Side-chain replacements in a minibinder for thiosulfate sulfurtransferase

The starting design is a 66-residue minibinder set against thiosulfate sulfurtransferase from Corynebacterium. All structures and binding effects here are model predictions, and experiments might show otherwise.

Target sequence: MVVYDNQRGLYAARAWWVLKWAGVQDVVILDGGQQAWEAAGHETLGGPGNPHGYSTIKPDLGHMPTATIEDVRAHKGILIDARESSRFGGRKERLDLKAGHIPGAVNVPSRDLLTEEGLFKSPEEIREIFAGVGVHSADDVIIYSGSGNHSAQAIIAMNIAGLGTPRHYIGGWSQWSANPKNPVER

Starting binder sequence: SLRVFIYPYEEDGEDKVLVEFRPKNEEEKKYAEEAVELLAQMAGKKAFEVFTKGGRIYVRFSFKDH

The binder's first strand pairs with a target strand, making backbone hydrogen bonds to target Asp26, Val28 and Leu30. From there, binder Ile6 reaches among target Ala12, Ala15, Trp16, Val27 and Ile29. The binder's helix lays Leu38, Leu39 and Met42 against a neighboring target helix, while binder Arg3 and Asp15 form salt bridges with target Asp26 and Arg8, respectively. Each new design is built on the best design so far and compared with it.

Computed scoring of F51S with K53L places this design about level with the start, and neither replacement is kept. On the binder's third strand, Phe51 rests against target Ala40 and Glu43, and Lys53 grazes the same region. Neither new residue holds a steady contact, but binder Glu10 gains a salt bridge with target Arg8. The lost packing may be dispensable, or offset by gains elsewhere.

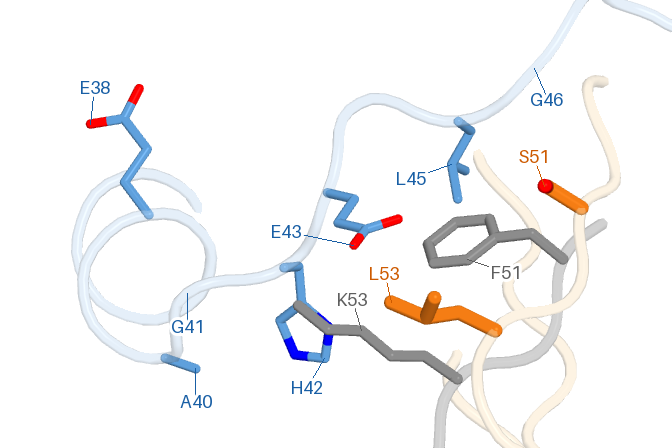
F51S and K53L near target Ala40, Gly41 and Glu43, with old side chains gray, new ones orange and target residues blue. Each close-up shows one of several predicted models, with close polar atoms joined by dashes; only those that persist from model to model count as bonds in the text.

Introduced into the starting design, E33F produces no net change in predicted binding and is set aside. This position on the binder's helix has no steady target contact as either glutamate or phenylalanine, so the ring appears to add little here.

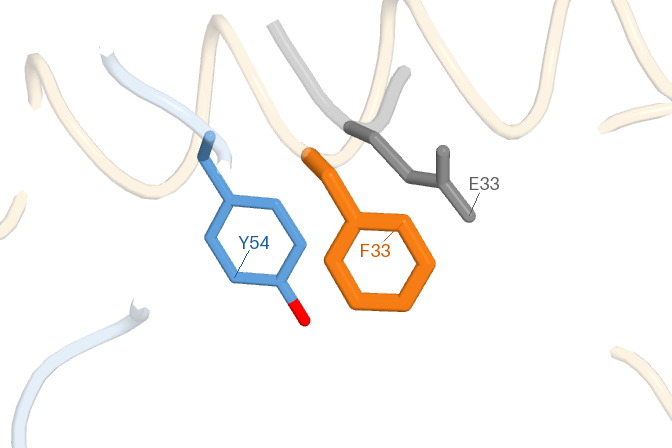
E33F with target Tyr54.

Applied together, I6V and L18M are predicted to be highly detrimental to binding. Binder Ile6 sits in a hydrophobic pocket, and Leu18, on the second strand, touches target Ala36. The variant cannot be placed reliably on the target, so its contacts are unknown. Valine may underfill the pocket, but the methionine could also be responsible.

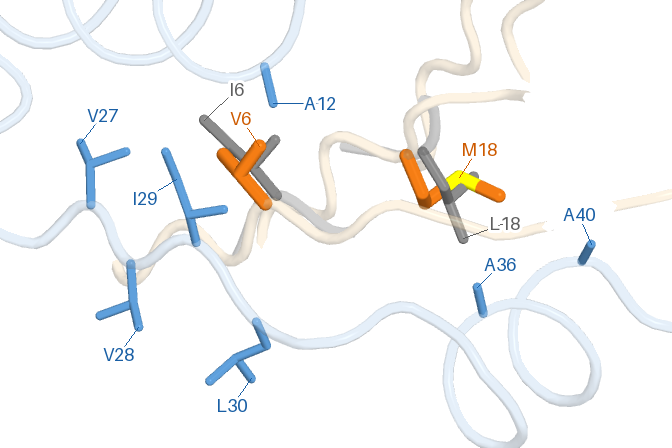
I6V and L18M laid onto the earlier pose, near target Ala12, Val27, Ile29 and Ala36.

Scoring of E27R leaves predicted binding about where it was, and the starting design stays. Neither side chain at this position in the binder's helix engages the target steadily, which probably explains why reversing the charge matters so little.

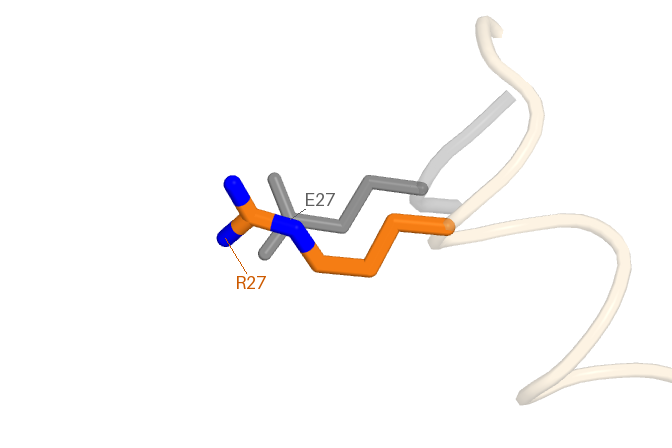
E27R, with no target residue close enough to be drawn.

Introduced into the binder's first strand, P8V produces a large loss in predicted binding. Pro8 nestles against target Tyr4, Arg8, Ala12 and Ile29. Valine keeps Tyr4 and Arg8 but loses Ala12 and Ile29. Unlike proline, it can donate a backbone hydrogen bond, and one appears with target Leu30, yet this does not rescue the design. The compact, rigid ring seems to fit better.

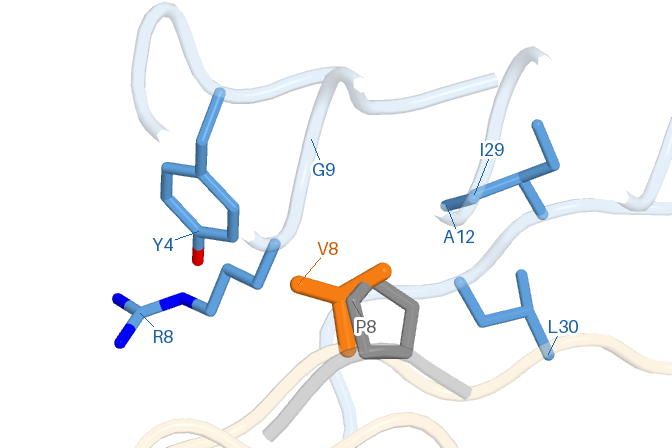
P8V among target Tyr4, Arg8, Ala12, Ile29 and Leu30.

Applied to this binder, Y7V with M42K is predicted to be very harmful, and the binder adopts a different pose. Binder Tyr7 lies across target Leu30, Gly32, Gln35 and Ala36, whereas valine finds no lasting contact. Binder Met42 packs against target Arg14, Ala15 and Val18, whereas lysine ends up by Trp21 and Ala22. Losing the ring or bringing a positive charge near target Arg14 could each upset the original fit.

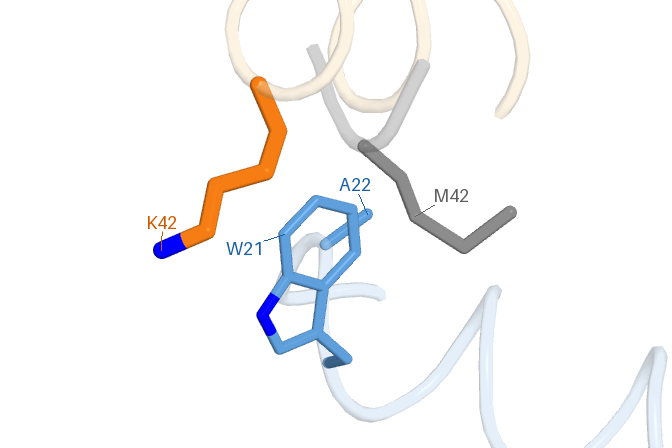
M42K by target Trp21 and Ala22, with the old binder laid onto the new pose.

Computed scoring of I6F with F51W places the design far below the start. No dependable pose emerges to replace the one in which binder Ile6 fills its pocket and Phe51 meets target Ala40 and Glu43. Both replacements add bulk, and this design alone cannot separate their effects.

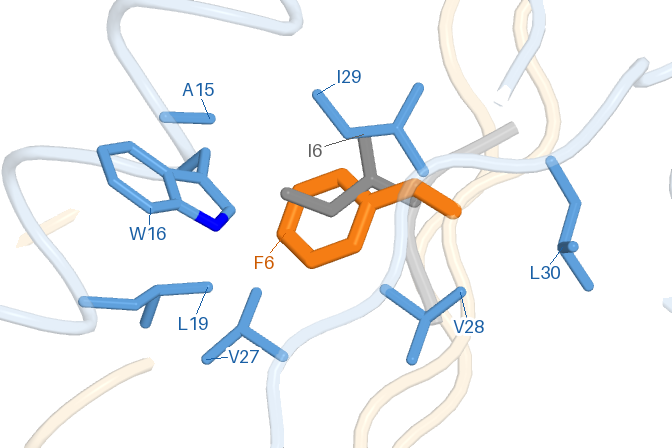
I6F laid onto the earlier pose, among target Ala15, Trp16, Leu19, Val27 and Ile29.

Introduced alone, F51W produces essentially no change in predicted binding and is not kept. Tryptophan retains target Ala40 and trades Glu43 for Thr44. This tolerance points to I6F as the likely source of the preceding loss.

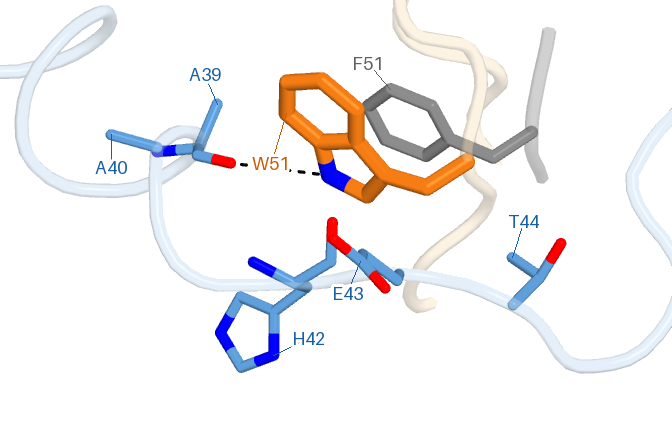
F51W near target Ala40, Glu43 and Thr44.

Applied to the binder's helix, Y31L is predicted to be beneficial, and it gives the new best design so far. Tyr31 hydrogen-bonds to the backbone of target Ala22 and touches Gly23 and Val24. Leucine keeps only Val24, which binder Leu2 now also reaches. A smaller aliphatic side chain may let the binder settle around this valine, outweighing the lost hydrogen bond.

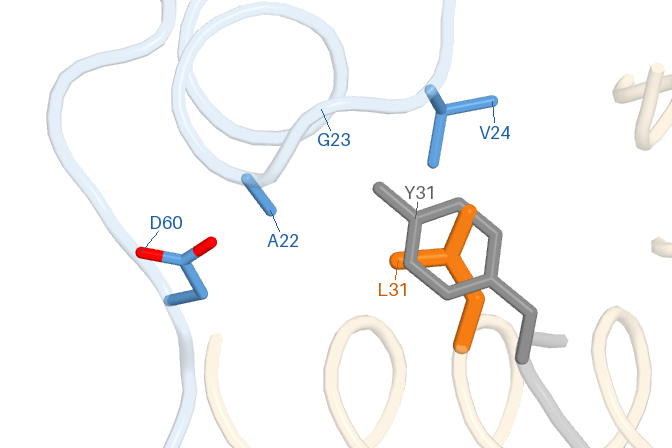
Y31L beside target Ala22, Gly23 and Val24.

Scoring of F63K puts its predicted binding level with the best design so far, which is retained. On the binder's fourth strand, both phenylalanine and lysine lean on target Tyr11. Lysine's long hydrocarbon stem can plausibly stand in for the ring.

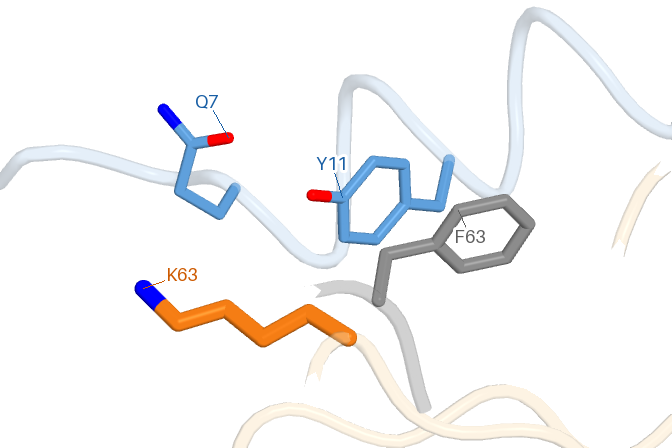
F63K with target Gln7 and Tyr11.

Introduced together, E33F and D65K produce a gain in predicted binding, and both are carried forward. Binder Glu33 brushes target Ser55, and Phe33 brushes Ile57. In a binder loop, Asp65 just reaches target Gln7, while Lys65 has no steady partner. Binder Tyr7 and Tyr9 shift onto target Gly33, and Pro8 loses its backbone hydrogen bond to target Gly32. These contacts do not clearly explain the gain. E33F was neutral in the starting design, but D65K is untested alone, so neither can take the credit.

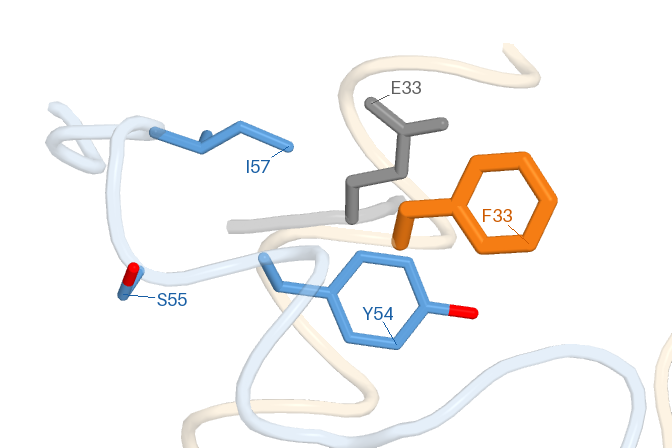
E33F near target Tyr54, Ser55 and Ile57.

Applied to the binder's first strand, F5R is predicted to weaken binding and is dropped. Arginine keeps phenylalanine's contacts with target Val28 and Leu30 and adds a salt bridge to Asp26. Elsewhere, binder Glu11 loses its hydrogen bond to target Gln34, and binder Lys65 comes near the like-charged target Arg8. The new salt bridge may be poor payment for an aromatic ring over hydrophobic residues.

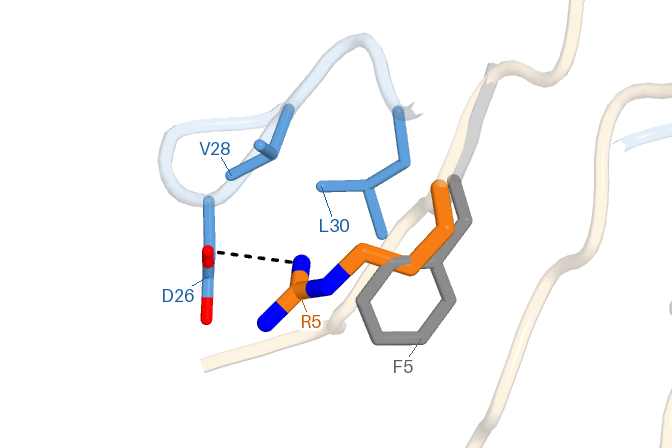
F5R over target Asp26, Val28 and Leu30.

Computed scoring of R60I places it below the best design so far. Both side chains, on the binder's fourth strand, contact target Trp37, but the variant loses the contacts of binder Glu11 with target Gln34 and binder Phe51 with target Ala40. Arginine's reach and its flat, charged tip may suit a tryptophan ring better than a short, branched side chain does.

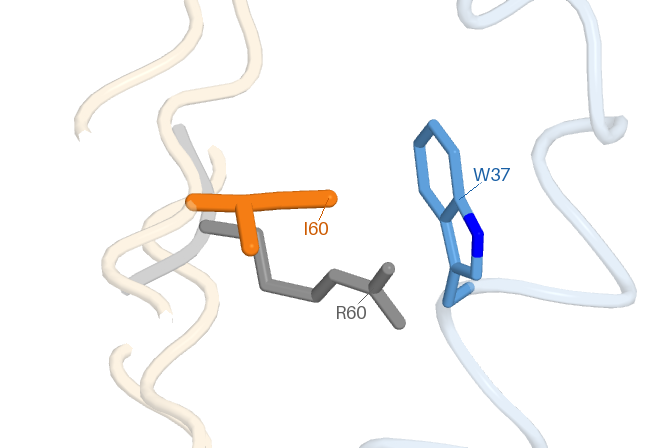
R60I against target Trp37.

Introduced as a pair, F5I and L39I produce a loss in predicted binding. Binder Ile5 still touches target Val28 and Leu30, while Ile39 keeps target Leu19 but loses leucine's contact with Ala15. The hydrogen bond from binder Glu11 to target Gln34 also disappears. Both positions remain hydrophobic, so shape probably matters, though either replacement could be at fault.

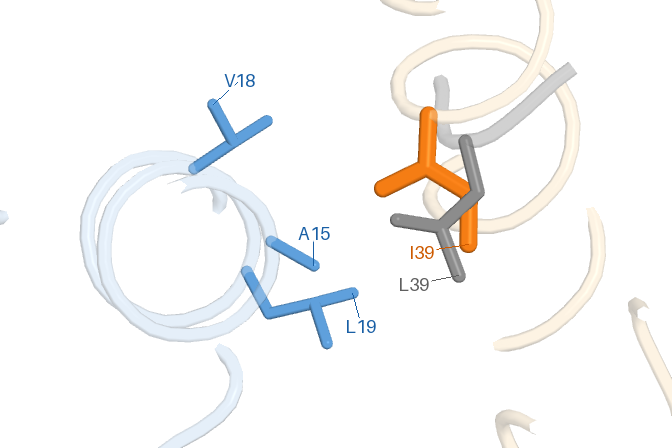
L39I near target Ala15, Val18 and Leu19.

Applied to the binder's helix, E34V is predicted to strengthen binding and is carried forward. Glutamate and valine both sit against Ile57 and Pro59 in a target loop, and binder Leu38 gives up its contact with target Pro59. With no new partners, the likely benefit is chemical, as a nonpolar side chain replaces a charge beside nonpolar neighbors.

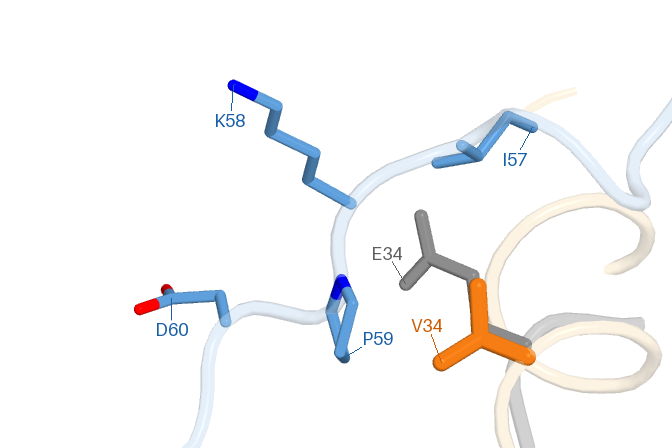
E34V against target Ile57 and Pro59.

Scoring of M42E shows about the same predicted binding, so methionine stays. Binder Met42 now contacts target Tyr11, Arg14 and Ala15, and its backbone hydrogen-bonds to Tyr11. Glutamate loses that bond and Ala15, but touches Tyr11 and Val18 and forms a salt bridge with Arg14. The gains and losses appear to balance.

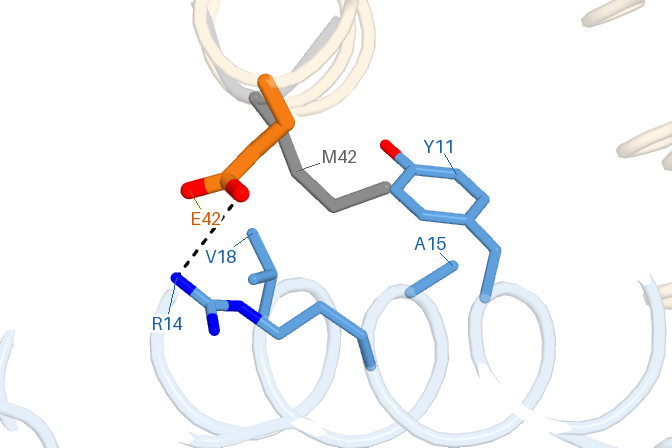
M42E among target Tyr11, Arg14, Ala15 and Val18.

Introduced into the best design so far, I6F with F33Y produces a large loss in predicted binding. Binder Tyr33 rests on target Tyr54, as Phe33 has come to do. Binder Phe6 preserves the strand pairing but loses target Trp16, while binder Pro8 loses target Ala12 and binder Phe21 loses target Leu19. The ring probably props the interface apart, consistent with the earlier I6F design, although I6F is never tested alone.

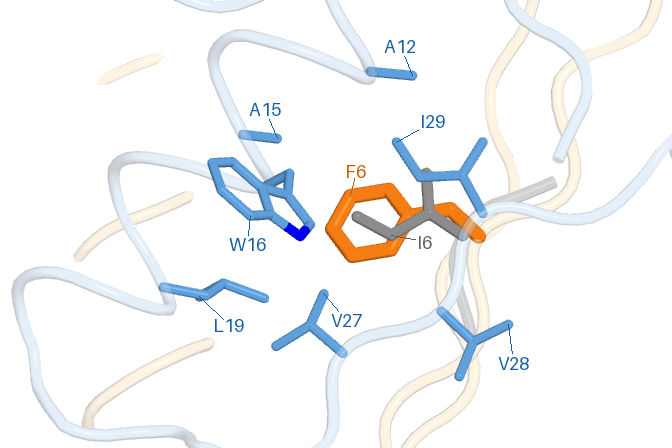
I6F among target Ala12, Ala15, Trp16, Leu19, Val27 and Ile29.

The best design overall carries Y31L, E33F, E34V and D65K. It is predicted to bind far better than the start, with a confidently modelled interface.

Final binder sequence: SLRVFIYPYEEDGEDKVLVEFRPKNEEEKKLAFVAVELLAQMAGKKAFEVFTKGGRIYVRFSFKKH

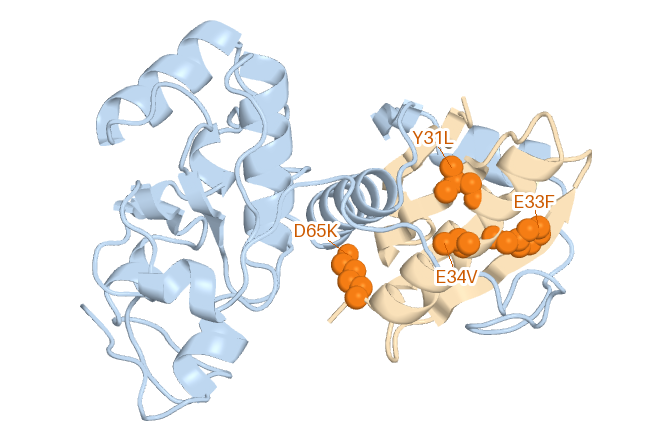
The final complex, with the target pale blue, the binder pale orange and the side chains that differ from the start as orange spheres.

The predictions favor a binder that pairs with the target strand from Asp26 to Leu30 and fits the adjoining hydrophobic surface closely. On the binder's first strand, that means phenylalanine at 5, isoleucine at 6 and proline at 8. Tyr7, Leu18 and Leu39 are prudent to keep, though each was changed only alongside another residue. On the binder's helix, the predictions favor modest aliphatic side chains, with leucine at 31 for target Val24 and valine at 34 for target Ile57 and Pro59. They also favor Phe33 and Lys65 as a pair, and arginine over isoleucine at 60, facing target Trp37. Binder position 42 accepts methionine or glutamate beside target Arg14, and positions 27, 51 and 63 tolerate the replacements tried. The predictions argue against resizing Ile6, against lysine at 42 combined with loss of Tyr7, and against giving up well-fitted packing merely to add a hydrogen bond or salt bridge.